# A minibinder on the helical face of a PIN domain

The binder covers a largely helical patch on a PIN domain-containing protein from Streptomycetaceae. Small alanine and proline side chains lie among larger aliphatic ones, with arginines and a glutamine around the border. The 63-residue binder meets this surface with three strands, a helix and several loops. All structures and binding effects described here come from computation rather than measurement.

Target sequence: MSGGYILDHTAVRALALGRPYMVARVIRSAQTAVPLYVPAVPFAQGLTESVLGEVYERLQDALAAPCFVFRALGEATCWSVAQIAHERATDIATAHAAHLALSTGLPVLTQQPDAYKRVDARIDTEQID

Starting binder: MDDFDIKVVISRIDDSDSIEVEITLTDKETGKEYILRFNFDNESEMEEFKEHIDDRTEIIEIN

Substitutions always refer to the binder. Each variant is built on and compared with the baseline, the best design so far.

## The helix and the neighboring sheet

In this binder, E48L with F49L is predicted to reduce binding. In the binder's helix, Glu48 rests on the target's Pro20, near the like-charged Asp129, while Phe49 spans the target's Pro20, Val23, Ala24 and Ile27. Leu48 removes the charge but only grazes Pro20, and Leu49 reaches just Val23 and Ala24. The lost packing may outweigh any electrostatic relief, though the two effects are not separated.

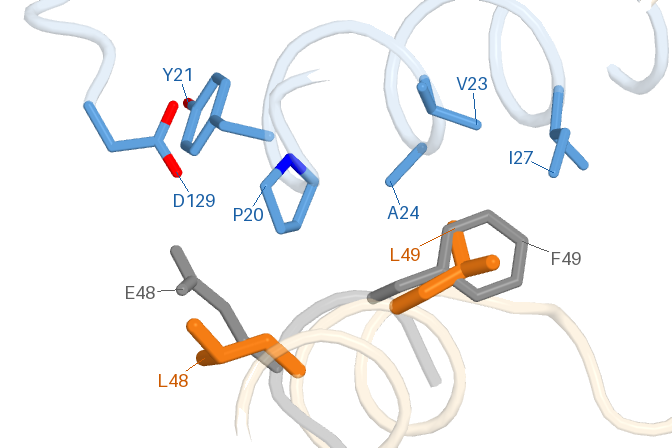
E48L and F49L beside target Pro20, Val23, Ala24, Ile27 and Asp129, with old side chains gray, new ones orange and target residues blue. The close-ups each come from a single predicted structure, whose polar contacts are dashed; only those that persist from model to model count as bonds in the text.

The model says F38L with D54E greatly weakens the interface. Phe38, on the binder's third strand, covers the target's Leu15, Gly18 and Val23, whereas loop residue Asp54 hardly meets the target's Gln31. The variant has no reliable docked arrangement. Loss of the ring is a plausible cause, but neither substitution is tested alone.

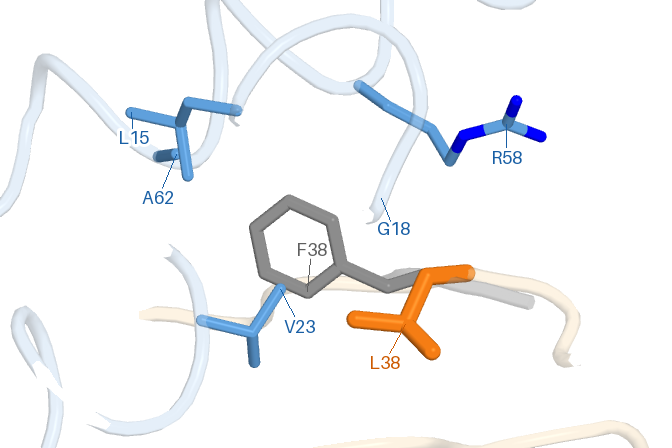
F38L near target Leu15, Gly18 and Val23.

With D2N on the binder, predicted affinity roughly matches the baseline. Neither aspartate nor asparagine makes a lasting target contact from this N-terminal loop, so the charge appears to matter little. The substitution is not kept.

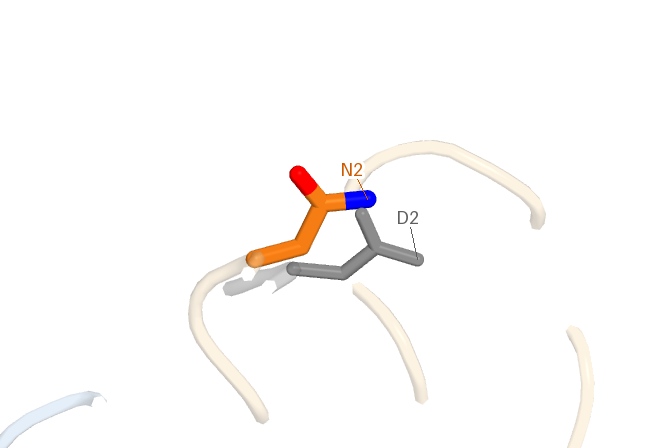
D2N, with no target residue near enough to be drawn.

In this binder, Y34M is expected to reduce binding sharply. Tyr34, on the third strand, lies against the target's Ala64, Ala65 and Pro66; with methionine, the binder cannot be placed with confidence. A flat, rigid ring probably suits these small side chains better than a flexible chain does.

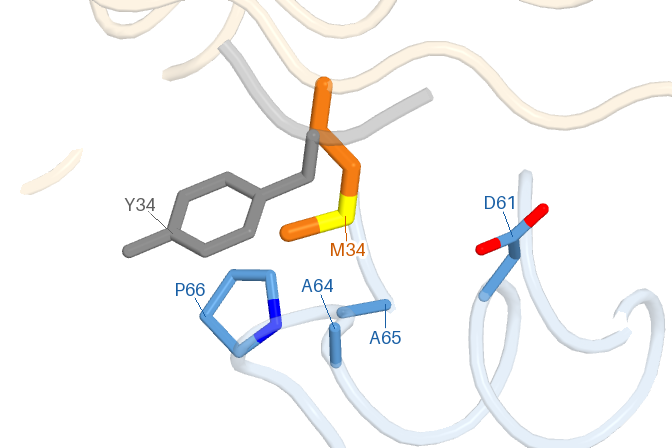
Y34M beside target Ala64, Ala65 and Pro66.

The model says I23V with R37H weakens the interface. On the second strand, Val23 keeps the isoleucine's contact with the target's Ile27, and on the third, His37 keeps the arginine's contact with the target's Arg58. Nearby, the binder's Phe40 loses the target's Val23. Shorter side chains may loosen the fit, but the contacts do not single out either change.

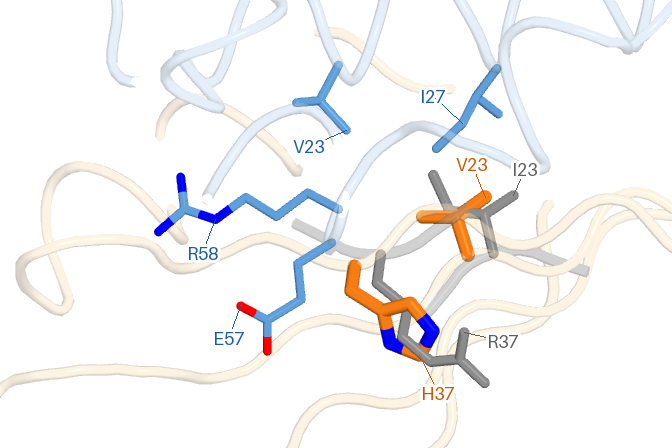
I23V and R37H with target Val23, Ile27, Glu57 and Arg58.

With D54N on the binder, predicted affinity falls below the baseline. Asp54 only brushes the target's Gln31, whereas Asn54 forms a hydrogen bond to it. The contacts do not explain the decline, and they show that an added hydrogen bond need not improve a design.

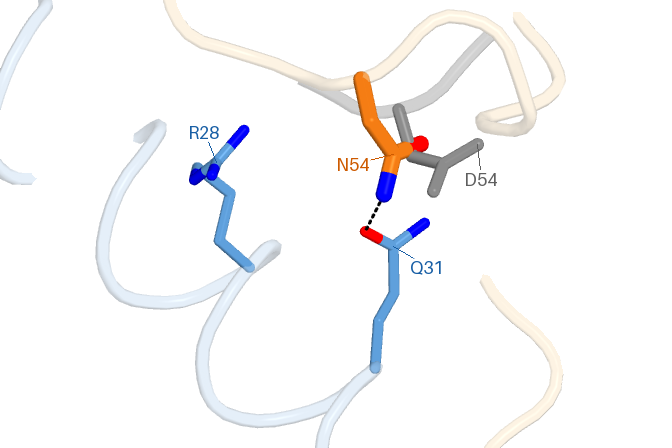
D54N near target Arg28 and Gln31.

## The third strand and its surroundings

In this binder, L36E with F49L is predicted to reduce binding severely. Leu36 normally packs against the target's Ala62, and Phe49 against the stretch from Pro20 to Ile27. No dependable pose emerges for the variant. Placing a carboxylate on a nonpolar surface is probably costly, and here it comes together with the loss of the helix's ring.

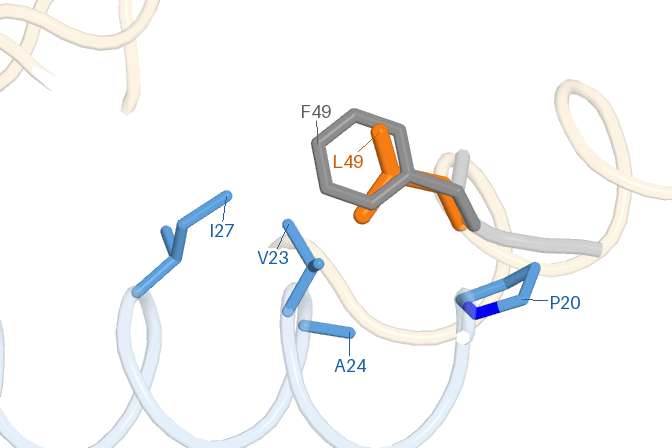
F49L near target Pro20, Val23, Ala24 and Ile27.

The model says Y34F with L36F greatly weakens the interface. Phe34 retains the tyrosine's contacts, and Phe36 extends beyond the target's Ala62 to Val26 and Ala65. The binder's Arg37 gains a backbone hydrogen bond to the target's Arg58, but Asn39 loses its bond to that residue and Phe40 leaves the target's Val23. Extra bulk at 36 may displace the strand, although the missing hydroxyl at 34 could also matter.

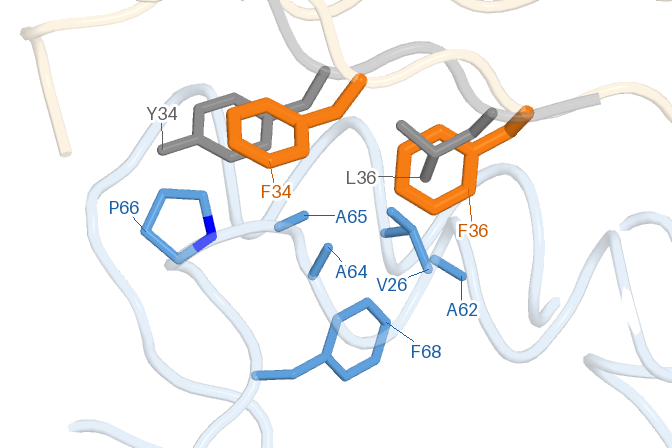
Y34F and L36F among target Val26, Ala62, Ala64, Ala65 and Pro66.

With D2N, D3K and Y34W on the binder, predicted affinity rises above the baseline. Trp34 keeps the packing on the target's Ala64, Ala65 and Pro66 and adds a hydrogen bond to the Ala64 backbone, which tryptophan's ring NH is equipped to donate. The binder's Leu36 also reaches Ala65. Asn2 just brushes the target's Gln31, and Lys3, like Asp3, has no stable contact. Tryptophan is an attractive explanation, but its share is not isolated. All three substitutions enter the baseline.

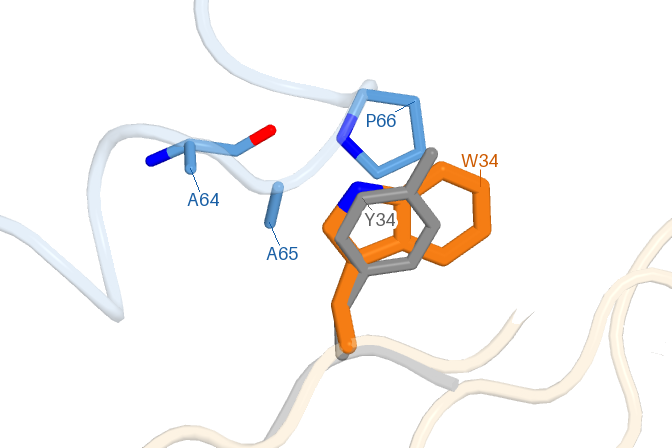
Y34W against target Ala64, Ala65 and Pro66.

In this binder, N39I is not expected to alter binding appreciably. Asn39, on the third strand, hydrogen-bonds to the target's Arg58, whereas isoleucine packs against it. Arginine offers both a polar tip and an aliphatic stem, so one contact may replace the other. Asn39 stays.

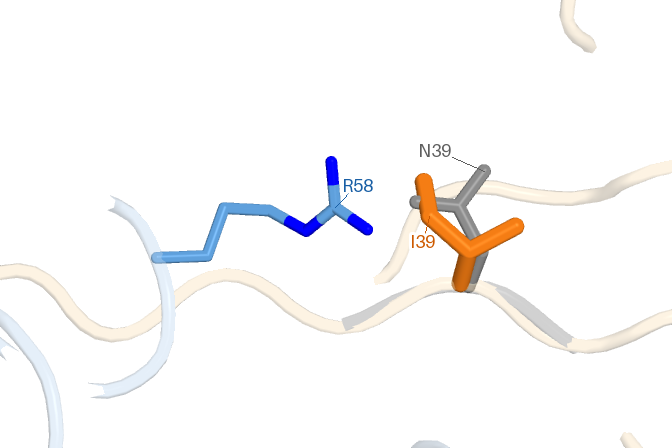
N39I next to target Arg58.

## The first strand and the end of the helix

The model says I6V strengthens the interface. In the baseline, Ile6 on the first strand touches the target's Ala30 and Gln31; valine touches Ile27 and Gln31. The binder's Met1 gains the target's Ala33 and Cys67, and Lys3 gains Thr32, while Leu36 loses Ala65 and His52 loses Ala24. The shorter side chain may let the N-terminal segment settle closer. Val6 is carried forward.

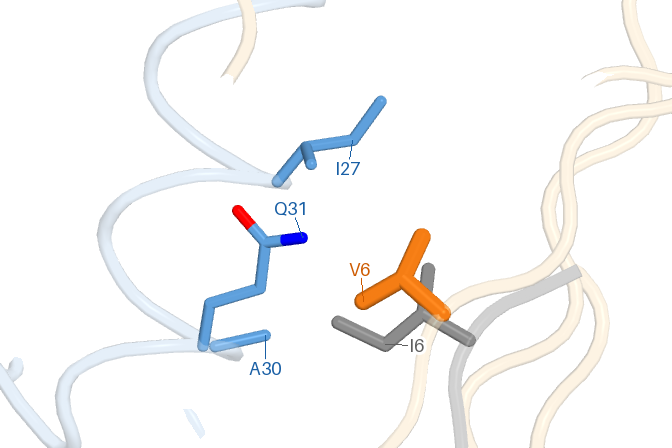
I6V with target Ile27, Ala30 and Gln31.

With F4H and H52L on the binder, predicted affinity increases over the baseline. His4, on the first strand, preserves the phenylalanine's packing on the target's Ala30 and Pro66 and its backbone hydrogen bond with Ala30. In the helix, Leu52 gives up the histidine's backbone hydrogen bond to the target's Arg28 but packs on Ala24 as well as Tyr21. The binder's Met1, Leu36 and Phe38 also gain contacts, while Phe49 loses the target's Pro20. Better nonpolar coverage may account for the gain, which belongs to the pair. Both are adopted.

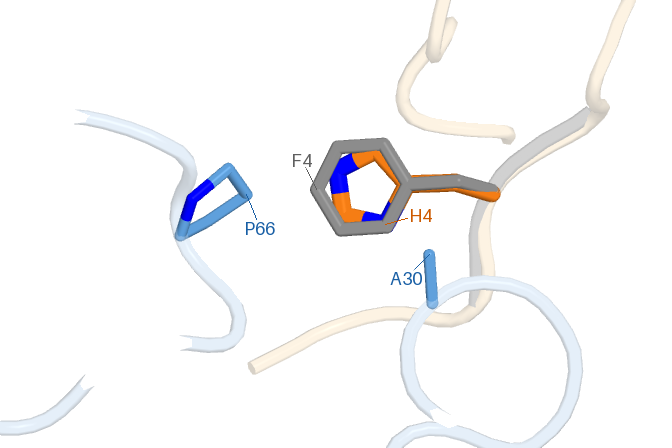
F4H beside target Ala30 and Pro66.

In this binder, F49L alone is predicted to reduce binding sharply. Leucine holds the target's Val23 and Ala24 but no longer reaches Ile27, and the binder's Met1 and Lys3 lose contacts too. With no accompanying substitution, the result suggests that the ring's reach matters and that hydrophobicity alone is insufficient.

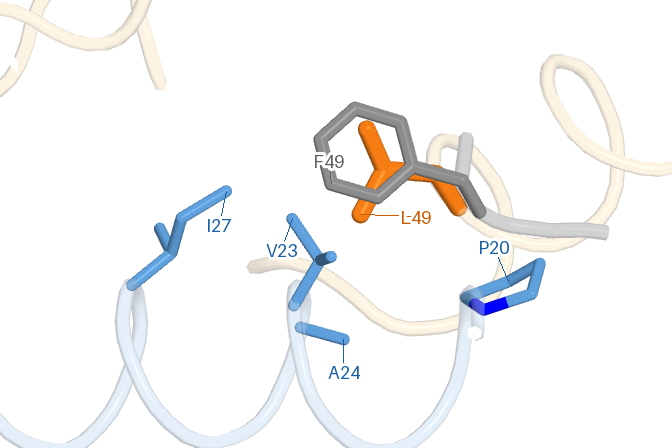
F49L facing target Pro20, Val23, Ala24 and Ile27.

## The loops and the adjoining helix

The model says R37H with I53V leaves the interface about as strong as before. His37 still lies on the target's Arg58. In the loop after the helix, Val53 keeps the target's Ala24 but loses Ile27, apparently at little cost. Tolerance of His37 here hints that I23V caused the earlier decline, although the baseline has since changed. Neither substitution is kept.

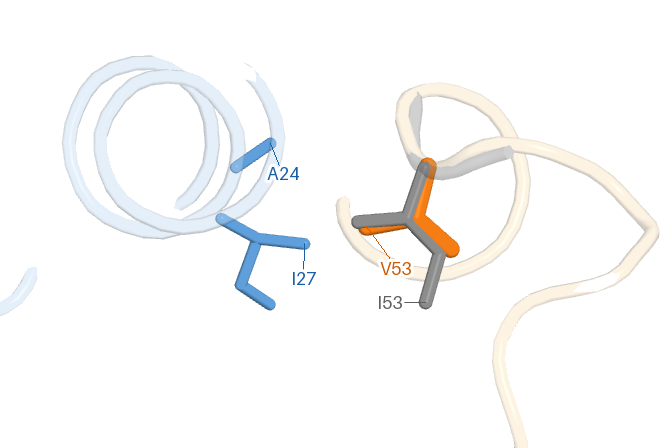
I53V near target Ala24 and Ile27.

With M1I and D54S on the binder, predicted affinity drops below the baseline. Met1 stretches over the target's Ala33, Pro66 and Cys67, while branched isoleucine reaches only Ala33. Ser54 loses the aspartate's faint contact with the target's Gln31. Reduced coverage at the N terminus may be responsible, but the substitutions are not separated.

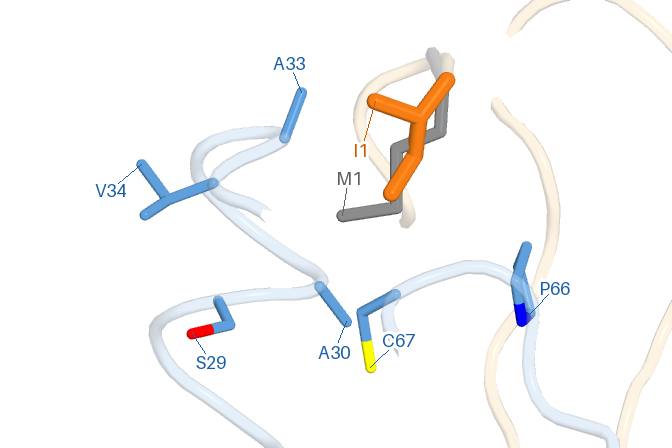
M1I near target Ala33, Pro66 and Cys67.

In this binder, D54N on the current baseline is expected to leave binding essentially unchanged. Asparagine now only skims the target's Gln31, as aspartate does, without the earlier hydrogen bond. The effect seems to depend on the surrounding design, and in neither setting is it a gain. Asp54 stays.

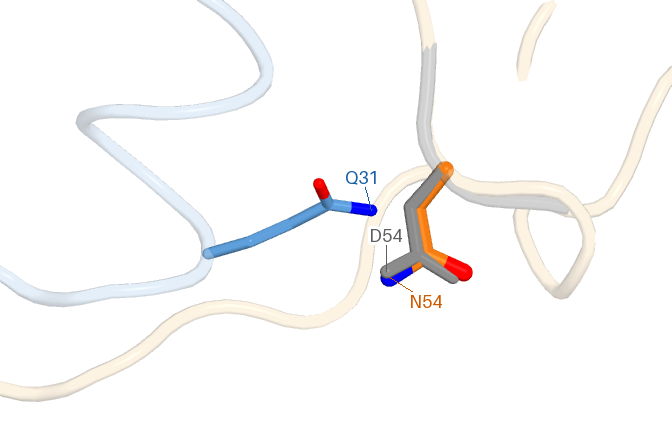
D54N beside target Gln31.

The model says M1W with H4W greatly weakens the interface. Trp1 keeps none of the methionine's steady contacts. Trp4 still packs on the target's Ala30 and Pro66 but loses the backbone hydrogen bond with Ala30, and the binder's Lys3 leaves the target's Thr32. Together, the large rings may prevent this segment from lying close.

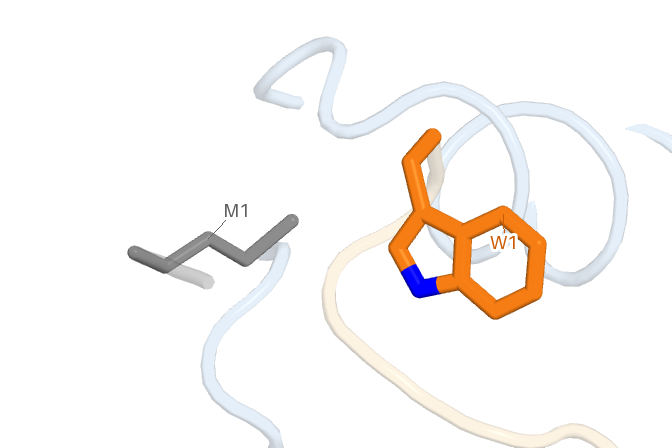
M1W with the old binder laid onto the new pose, and no target residue near enough to be drawn.

With N42D on the binder, predicted affinity stays level with the baseline. This loop position makes no persistent target contact as either residue, which probably explains why the added charge is tolerated. It is not adopted.

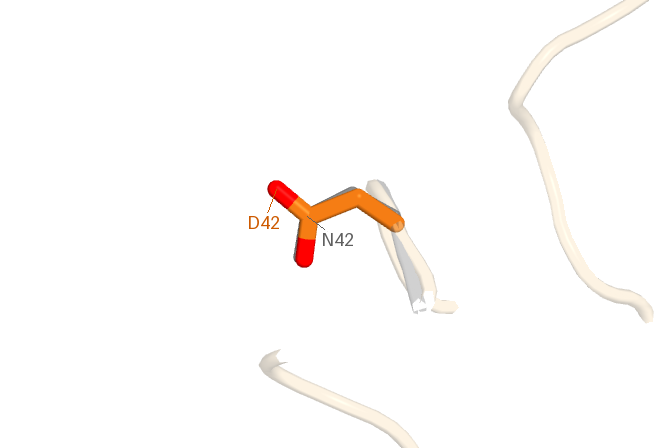
N42D, with no target residue within drawing range.

In this binder, F49V is predicted to reduce binding severely. Valine touches the target's Pro20, Val23 and Ala24 but, like leucine, misses Ile27. The binder's Met1 and Lys3 again lose contacts, and new packing by Val6 and Leu25 does not appear to compensate. Valine is also a poor helix former, which may add to the cost.

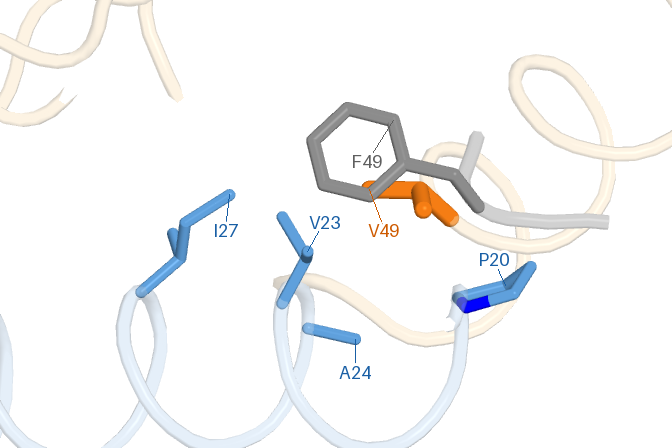
F49V opposite target Pro20, Val23, Ala24 and Ile27.

## What the surface asks of a binder

The best design carries D2N, D3K, F4H, I6V, Y34W and H52L. It is predicted to bind far better than the starting binder, with a confidently modelled interface.

Final binder: MNKHDVKVVISRIDDSDSIEVEITLTDKETGKEWILRFNFDNESEMEEFKELIDDRTEIIEIN

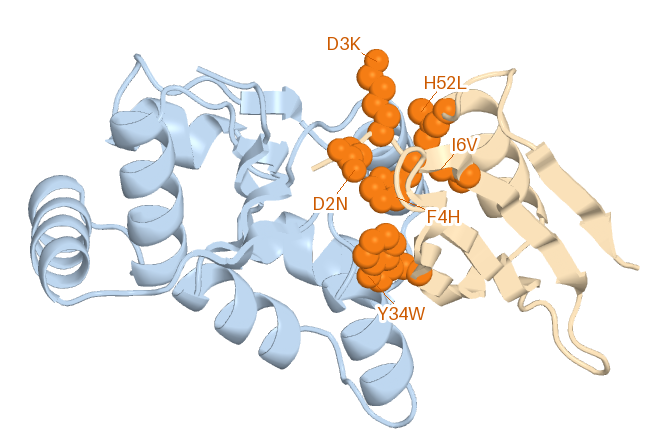
The whole final complex, with the target pale blue, the binder pale orange and side chains that differ from the start as orange spheres.

The predictions favor aromatic rings over the target's nonpolar patches. The clearest cases are the binder's Phe49, spanning the target's Val23, Ala24 and Ile27, and position 34, where tryptophan covers the target's Ala65 and Pro66 in the best design. Phe38 over the target's Leu15 and Gly18 also appears worth keeping, though it is only changed as part of a pair.

Around these rings, the predictions favor a close fit of moderate size: valine at 6 and, on evidence from combined substitutions, leucine at 36 and 52, isoleucine at 23, methionine at 1 and histidine at 4 with its backbone bond to the target's Ala30. At the polar border, the binder's Asp41 and Glu45 pair with the target's Arg19, Glu20 pairs with Arg58, and Thr57 bonds to Gln31, but none of these is tested by substitution. Binder positions 2, 39 and 42 tolerate the changes tried.

The predictions argue most firmly against replacing the ring at 49 with leucine or valine, or the ring at 34 with methionine. With less certainty, they also disfavor charge or extra bulk at 36 and paired tryptophans at 1 and 4.